The starting design was a 65-residue helical minibinder, modelled with its second and third helices against a helical face of a Companilactobacillus glycosyltransferase.

Target: MTKEAYIIFSKIPEPGYVKTRLQPDLSAEESARVQLIMLNKLIRNSKELSKSMTIFFAYQGFDNLITSRFLSGLPSFIHTFPQKQGSLGMKMSSAIQNVQDQGFGHVILTGSDVPQLNSEIIYKANESLNTNNIVLGPTYDGGYYLFGTSIYNVDPYLNTDISWSTSSVLDTTINLIHESNQKLYLMPTMVDVDFKADLNKVKEYVEE

Starting binder: MTKEEIKEIFEKGKEVYDEAYKNGDEPEAYKAMVDYLFDELPDDEETDYAMDNFLFDFLKNGGKN

Here is the predicted structure of the unmutated complex.
């Protein structure tokens, strides 16, 4: 029997600690507000997922008061834990391992900065793990928005010498997976949030 | 629900926060307010946007009225 988990992997949005590709065009407050809106949308959409998956929030907080308040306001079905220190790859791998150590056979991890992300994407990624070892959701800038696994110990693909924040992250990760003879599924490619377009999309969804 | 009705619910939410803070700590008071807002607001995208902006301002201001 396979237990299935979804990890929302995100910083708690605070001015000056949440970066976007267009942060120079926006104030620190505006950037944090947009990130909060996207994170809360993802959290609300996870309610549907919670009917069949266990939902985790792996957070990085900066101000203790803001962190405490944000965590206390989360829906009760969300299980929270802090990210470990280290590189992005170490943080992601340790978050996945923490959940795998609780007996979850399918673990899907995403960030919160892709507004196209919805429960249908998470369900499809989870379904792909019935016949694949790893699932990736690529972004056009050469990274990925989603990493999912049905195999234990993903350090070889995450906690290794990867030049994070470069256009080579996706290709490097794919090569590592293939070199290990693991079966890979690719989700649709998406765009990371461009702040100008994302404000309009967020407002568009609300105004419907 | 009208924007004015939503504003009234936010004001009542602040009252819930203030009352709970008398009897507990700040994170518990914040949770009581959020629970109130979830109970009173419809589950739709328009009110979700309004609530997110309200909560952002509340989180930034440390819960002060």
């Amino acid at each position: 029997m396979t237990k299935e988990a979804y990890i929302i992997f995100s910083k708690i949005p605070e001015p000056g600690y949440v970066k976007t590709r267009l942060q120079p065009d926006l104030s620190a407050e505006e950037s944090a507000r947009v990130q909060l809106i996207m994170l809360n949308k993802l959290i609300r959409n996870s309610k549907e997922l919670s009917k069949s998956m266990t939902i985790f929030f792996a957070y990085q907080g900066f101000d203790n008061l803001i962190t405490s308040r944000f965590l206390s306001g989360l829906p009760s079905f969300i299980h929270t834990f802090p990210q470990k220190q280290g590189s992005l790859g170490m943080k992601m791998s340790s978050a996945i391992q923490n959940v795998q150590d609780q007996g979850f056979g399918h673990v899907i991890l995403t960030g919160s900065d892709v507004p196209q992300l919805n429960s249908e994407i998470i369900y499809k990624a989870n379904e792909s793990l019935n016949t694949n070892n790893i699932v990736l959701g690529p972004t056009y800038d050469g990274g990925y928005y989603l990493f999912g696994t049905s195999i234990y110990n993903v350090d070889p693909y995450l906690n290794t010498d990867i030049s994070w924040s470069t256009s080579s992250v996706l290709d490097t990760t794919i090569n590592l997976i293939h070199e290990s003879n693991q079966k890979l599924y690719l989700m649709p490619t998406m765009v990371d949030v461009d702040f100008k377009a994302d404000l309009n999309k967020v407002k568009e969804y609300v105004e419907e | 629900m009208t924007k004015e009705e939503i504003k009234e619910i936010f004001e009542k939410g602040k009252e819930v926060y203030d009352e709970a803070y008398k009897n507990g700590d700040e994170p518990e008071a914040y949770k009581a307010m959020v629970d109130y807002l979830f109970d009173e607001l419809p589950d739709d995208e328009e009110t979700d946007y309004a609530m997110d902006n309200f909560l952002f301002d509340f989180l930034k201001n440390g819960g002060k009225n």

Binder helix 2 lay along the target's Arg69, Ser72 and Gly73, while helix 3 reached from Glu29 to Arg44 and also touched Arg69. All structures and binding outcomes here were computed, and none was checked by experiment. Each candidate carried one binder mutation and was compared with the baseline, the best design up to that point.

## Candidate 1: p.Tyr30Glu

Tyr30, in binder helix 2, rested against the target's Arg69 and Gly73. With glutamate there, predicted binding was sharply reduced, and the complex could not be modelled reliably. Although an acid might pair with arginine, it probably could not replace the ring's broad contact surface.

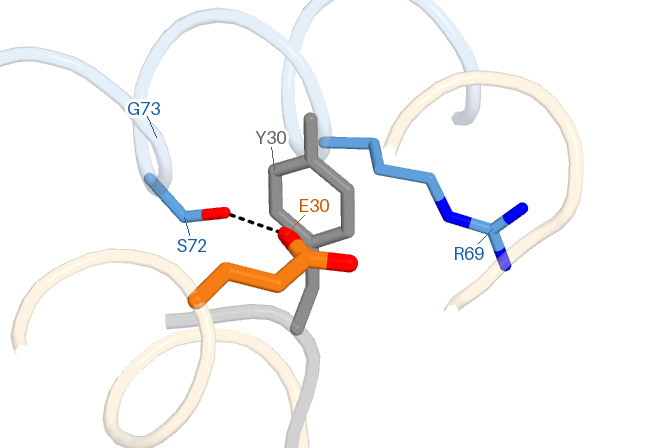
p.Tyr30Glu near target Arg69, Ser72 and Gly73, with the old side chain gray, the new one orange and target residues blue. Here and below, any dashes link polar atoms that lie close in one sampled model; only those that persist from model to model count as bonds in the text.

## Candidate 2: p.Glu26Trp

A turn earlier, the binder's Glu26 formed a salt bridge with target Arg69. The predicted effect of tryptophan was strongly negative, and the binder's placement became uncertain. Lost charge pairing, added bulk or both may have been responsible.

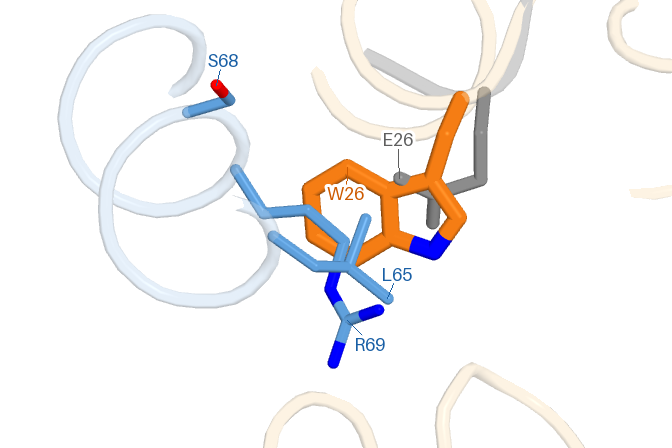
p.Glu26Trp overlaid on the baseline pose, with target Leu65, Ser68 and Arg69.

## Candidate 3: p.Glu26Asp

This mutation shortened the same Arg69 partner by one methylene. Predicted binding was improved, and the candidate became the baseline. Asp26 kept the salt bridge and also touched target Leu65, while binder Phe58 gained a backbone hydrogen bond to Arg69. The shorter acid may have held that arginine in a better position.

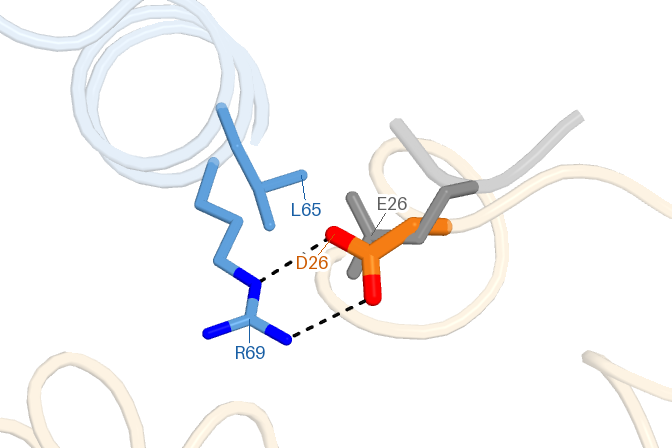
p.Glu26Asp beside target Leu65 and Arg69.

## Candidate 4: p.Phe56Tyr

Phe56, in binder helix 3, nestled among the target's Pro15, Glu29, Ala32, Arg33 and Leu36. Adding a hydroxyl left predicted binding essentially unchanged, so phenylalanine stayed. Tyr56 hydrogen-bonded to Glu29 and lost Pro15, but kept the other contacts, suggesting that the ring mattered most. New polar links from binder Lys3 to target Glu208 and binder Tyr49 to target Asp198 brought no net gain.

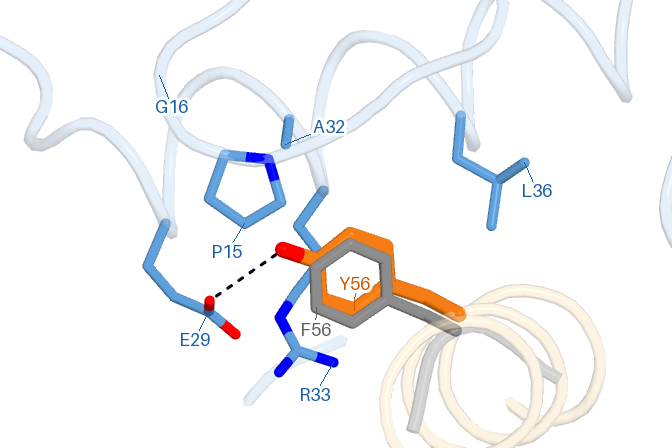
p.Phe56Tyr among target Pro15, Glu29, Ala32, Arg33 and Leu36.

## Candidate 5: p.Gly62Gln

In the binder's C-terminal loop, Gly62 made a backbone hydrogen bond to target Arg69. Glutamine had a roughly neutral predicted effect and was not kept. It hydrogen-bonded to target Asp63 and touched Leu65 instead, apparently an even trade.

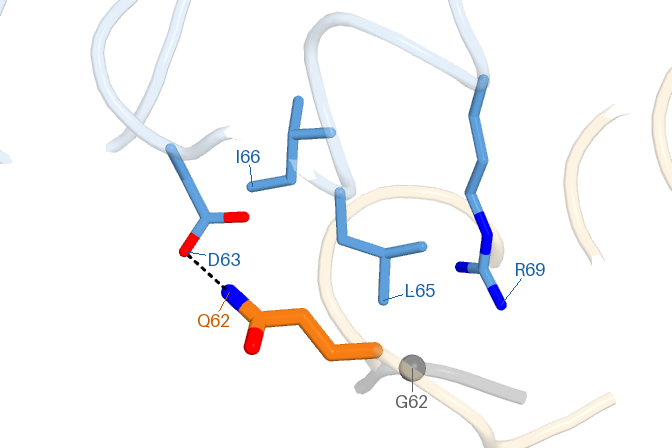
p.Gly62Gln with target Asp63, Leu65, Ile66 and Arg69.

## Candidate 6: p.Pro27Ser

The binder's Pro27, in helix 2, touched target Ser68 and made a backbone hydrogen bond to Ser72. Here the predicted effect was positive, and serine joined Asp26 in the baseline. Ser27 preserved the Ser72 bond and added one to Ser68, so a small polar side chain seemed to suit this polar patch.

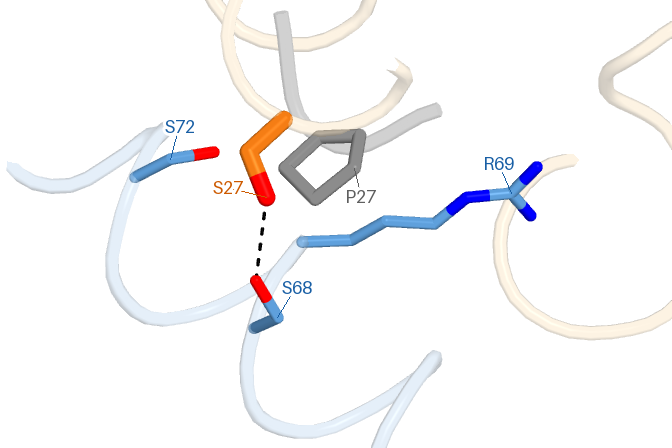
p.Pro27Ser facing target Ser68, Arg69 and Ser72.

## Candidate 7: p.Phe56Leu

Leucine replaced the binder ring that contacted target Glu29, Ala32, Arg33 and Leu36. Predicted binding was greatly reduced. Leu56 reached only Arg33 and Leu36, and binder Asp52 lost touch with target Ile37. Since tyrosine had been tolerated, the site probably needed a ring's size and shape, beyond hydrophobicity alone.

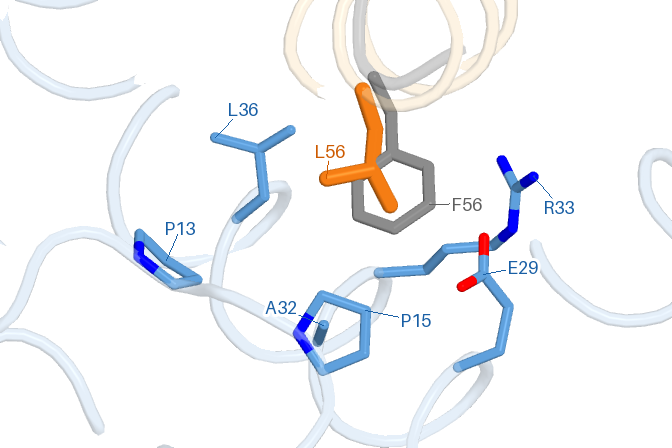
p.Phe56Leu with target Pro15, Glu29, Ala32, Arg33 and Leu36.

## Candidate 8: p.Phe38Leu

Phe38, in binder helix 2, only grazed target Gly73. Predicted binding was about the same with leucine, and the baseline stood. Leu38 made no lasting target contact, and binder Asp52 again lost target Ile37, so neither contact appeared important.

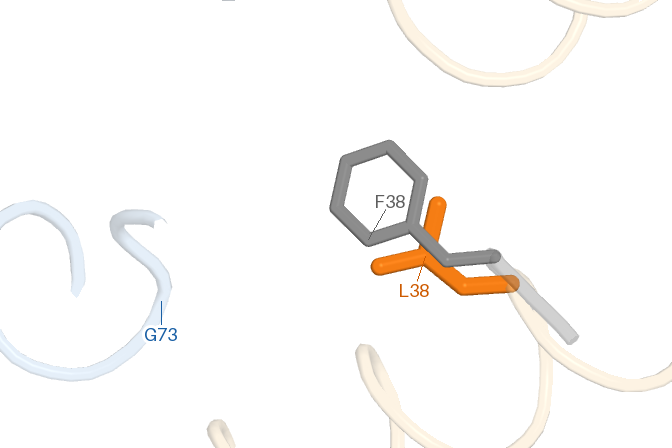
p.Phe38Leu near target Gly73.

## Candidate 9: p.Gly63Trp

The binder's loop residue Gly63 brushed target Arg69. Tryptophan had a negative predicted effect. It made similarly faint contact, while neighbouring Gly62 lost its backbone hydrogen bond to Arg69. Replacing a flexible glycine with a bulky residue may have distorted the loop without offering anything in return.

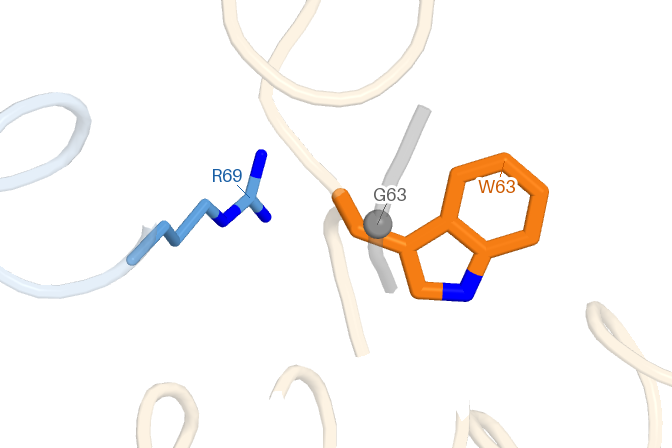
p.Gly63Trp near target Arg69.

## Candidate 10: p.Glu45Tyr

Glu45, in binder helix 3, formed a salt bridge with target Lys201 but also sat near the like-charged Asp198. Tyrosine left predicted binding effectively unchanged and was dropped. It merely skimmed Lys201, and binder Asp52 lost its contact with target Ile37. Removing an attraction and a repulsion together may have cancelled out.

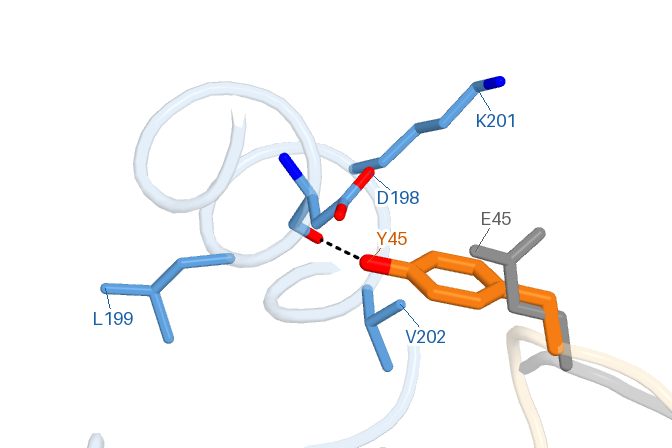
p.Glu45Tyr with target Asp198, Leu199, Lys201 and Val202.

## Candidate 11: p.Glu45Arg

This mutation reversed the binder's charge beside target Lys201 and Asp198. The predicted effect was negligible, and glutamate remained. Arg45 found no consistent partner. With acidic, aromatic and basic residues faring alike, the position looked peripheral.

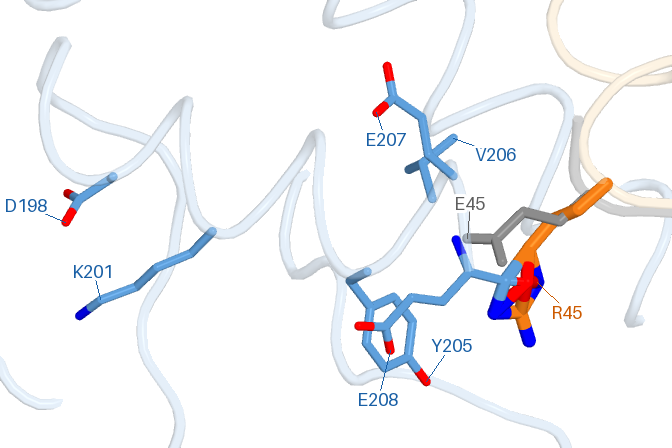
p.Glu45Arg with target Asp198, Lys201 and Tyr205 through Glu208.

## Candidate 12: p.Asp52Lys

Asp52, in binder helix 3, touched target Ile37, hydrogen-bonded to Asn40 and formed a salt bridge with Arg44. Lysine produced a large reduction in predicted binding. It retained only a contact with Asn40, and helix 2 lost contacts with target Leu65 and Ser72. New interactions elsewhere, including binder Asp43 pairing with Arg44, did not compensate. A positive charge near Arg44 probably shifted the whole binder.

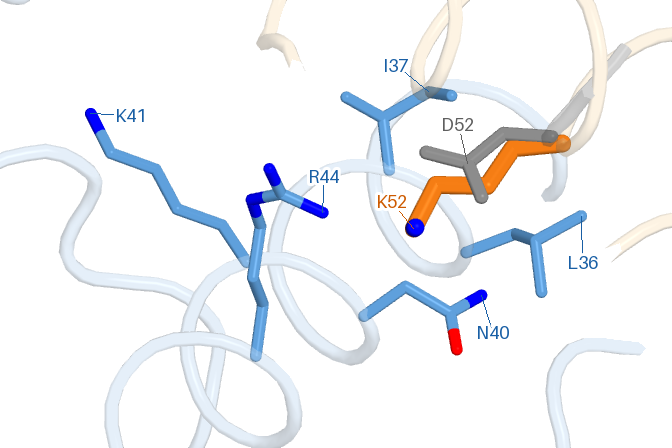
p.Asp52Lys facing target Leu36, Ile37, Asn40, Lys41 and Arg44.

## Candidate 13: p.Tyr30Pro

Proline replaced the binder tyrosine lying across target Arg69 and Gly73. The predicted effect was severely negative, with no dependable binding arrangement. As with glutamate, the missing ring was the likely cause, and proline may also have disrupted helix 2.

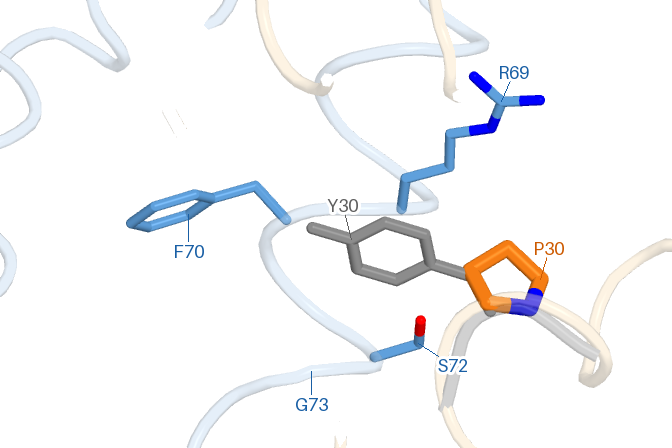
p.Tyr30Pro overlaid on the baseline pose, with target Arg69, Phe70, Ser72 and Gly73.

## Candidate 14: p.Asn61Tyr

Asn61, at the end of binder helix 3, had no persistent target contact. Tyrosine improved predicted binding and was carried forward. Tyr61 did not engage the target either, and binder Asp52 lost its contact with target Ile37, so the contacts did not explain the gain.

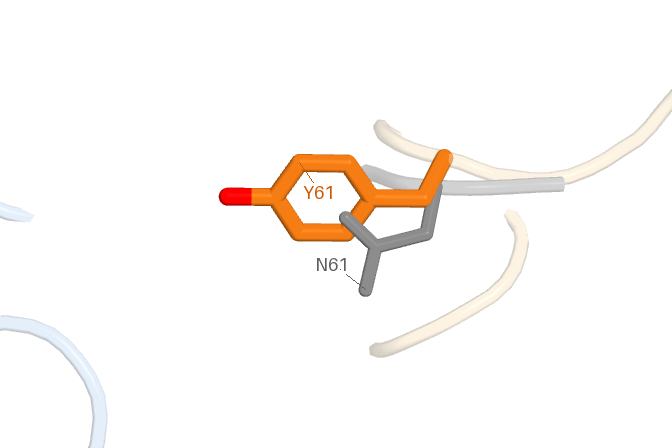
p.Asn61Tyr, with no target residue close enough to show.

## Candidate 15: p.Val34Glu

Val34, in binder helix 2, sat against target Gly73. With glutamate, predicted binding was much reduced. Glu34 still touched Gly73, but binder Tyr30 no longer did. Glycine offers no side chain to pair with a charge, and the longer acid probably displaced the ring.

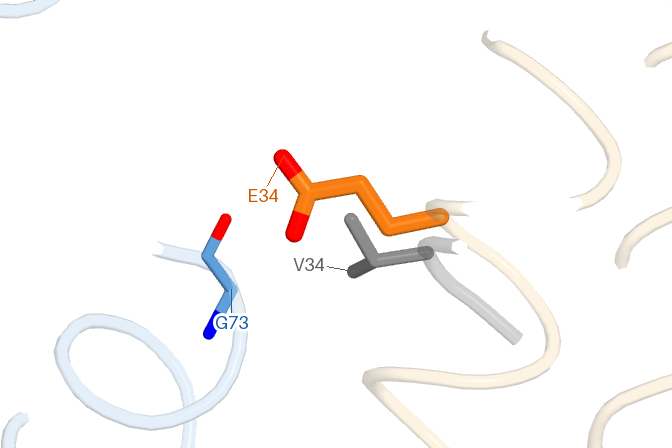
p.Val34Glu against target Gly73.

## The resulting design

The best design was candidate 14, combining p.Glu26Asp, p.Pro27Ser and p.Asn61Tyr. Its predicted binding was greatly improved over the start, and its interface was modelled with confidence.

Final binder: MTKEEIKEIFEKGKEVYDEAYKNGDDSEAYKAMVDYLFDELPDDEETDYAMDNFLFDFLKYGGKN

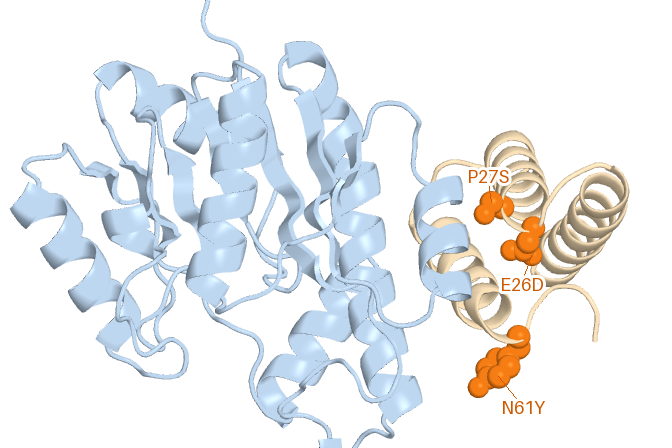
The final complex, with the target pale blue, the binder pale orange and the mutated side chains as orange spheres.

Around the target's Arg69 and Gly73, the predictions favored a short acid at binder position 26, tyrosine at 30 and a compact nonpolar residue at 34. Arg69 also hydrogen-bonded with binder Tyr17 and made backbone hydrogen bonds with Phe58, Leu59 and Gly62. Beside target Ser68 and Ser72, serine was preferred to proline at binder position 27.

On helix 3, the predictions favored an acid at 52, facing target Asn40 and Arg44, and an aromatic ring at 56, against Ala32, Arg33 and Leu36. Tyrosine at 61 helped for unclear reasons, while positions 38, 45 and 62 tolerated the mutations tried. The changes predicted to be worth avoiding were losing the ring at 30 or 56, tryptophan at 26 or 63, a negative charge at 34 and a positive charge at 52.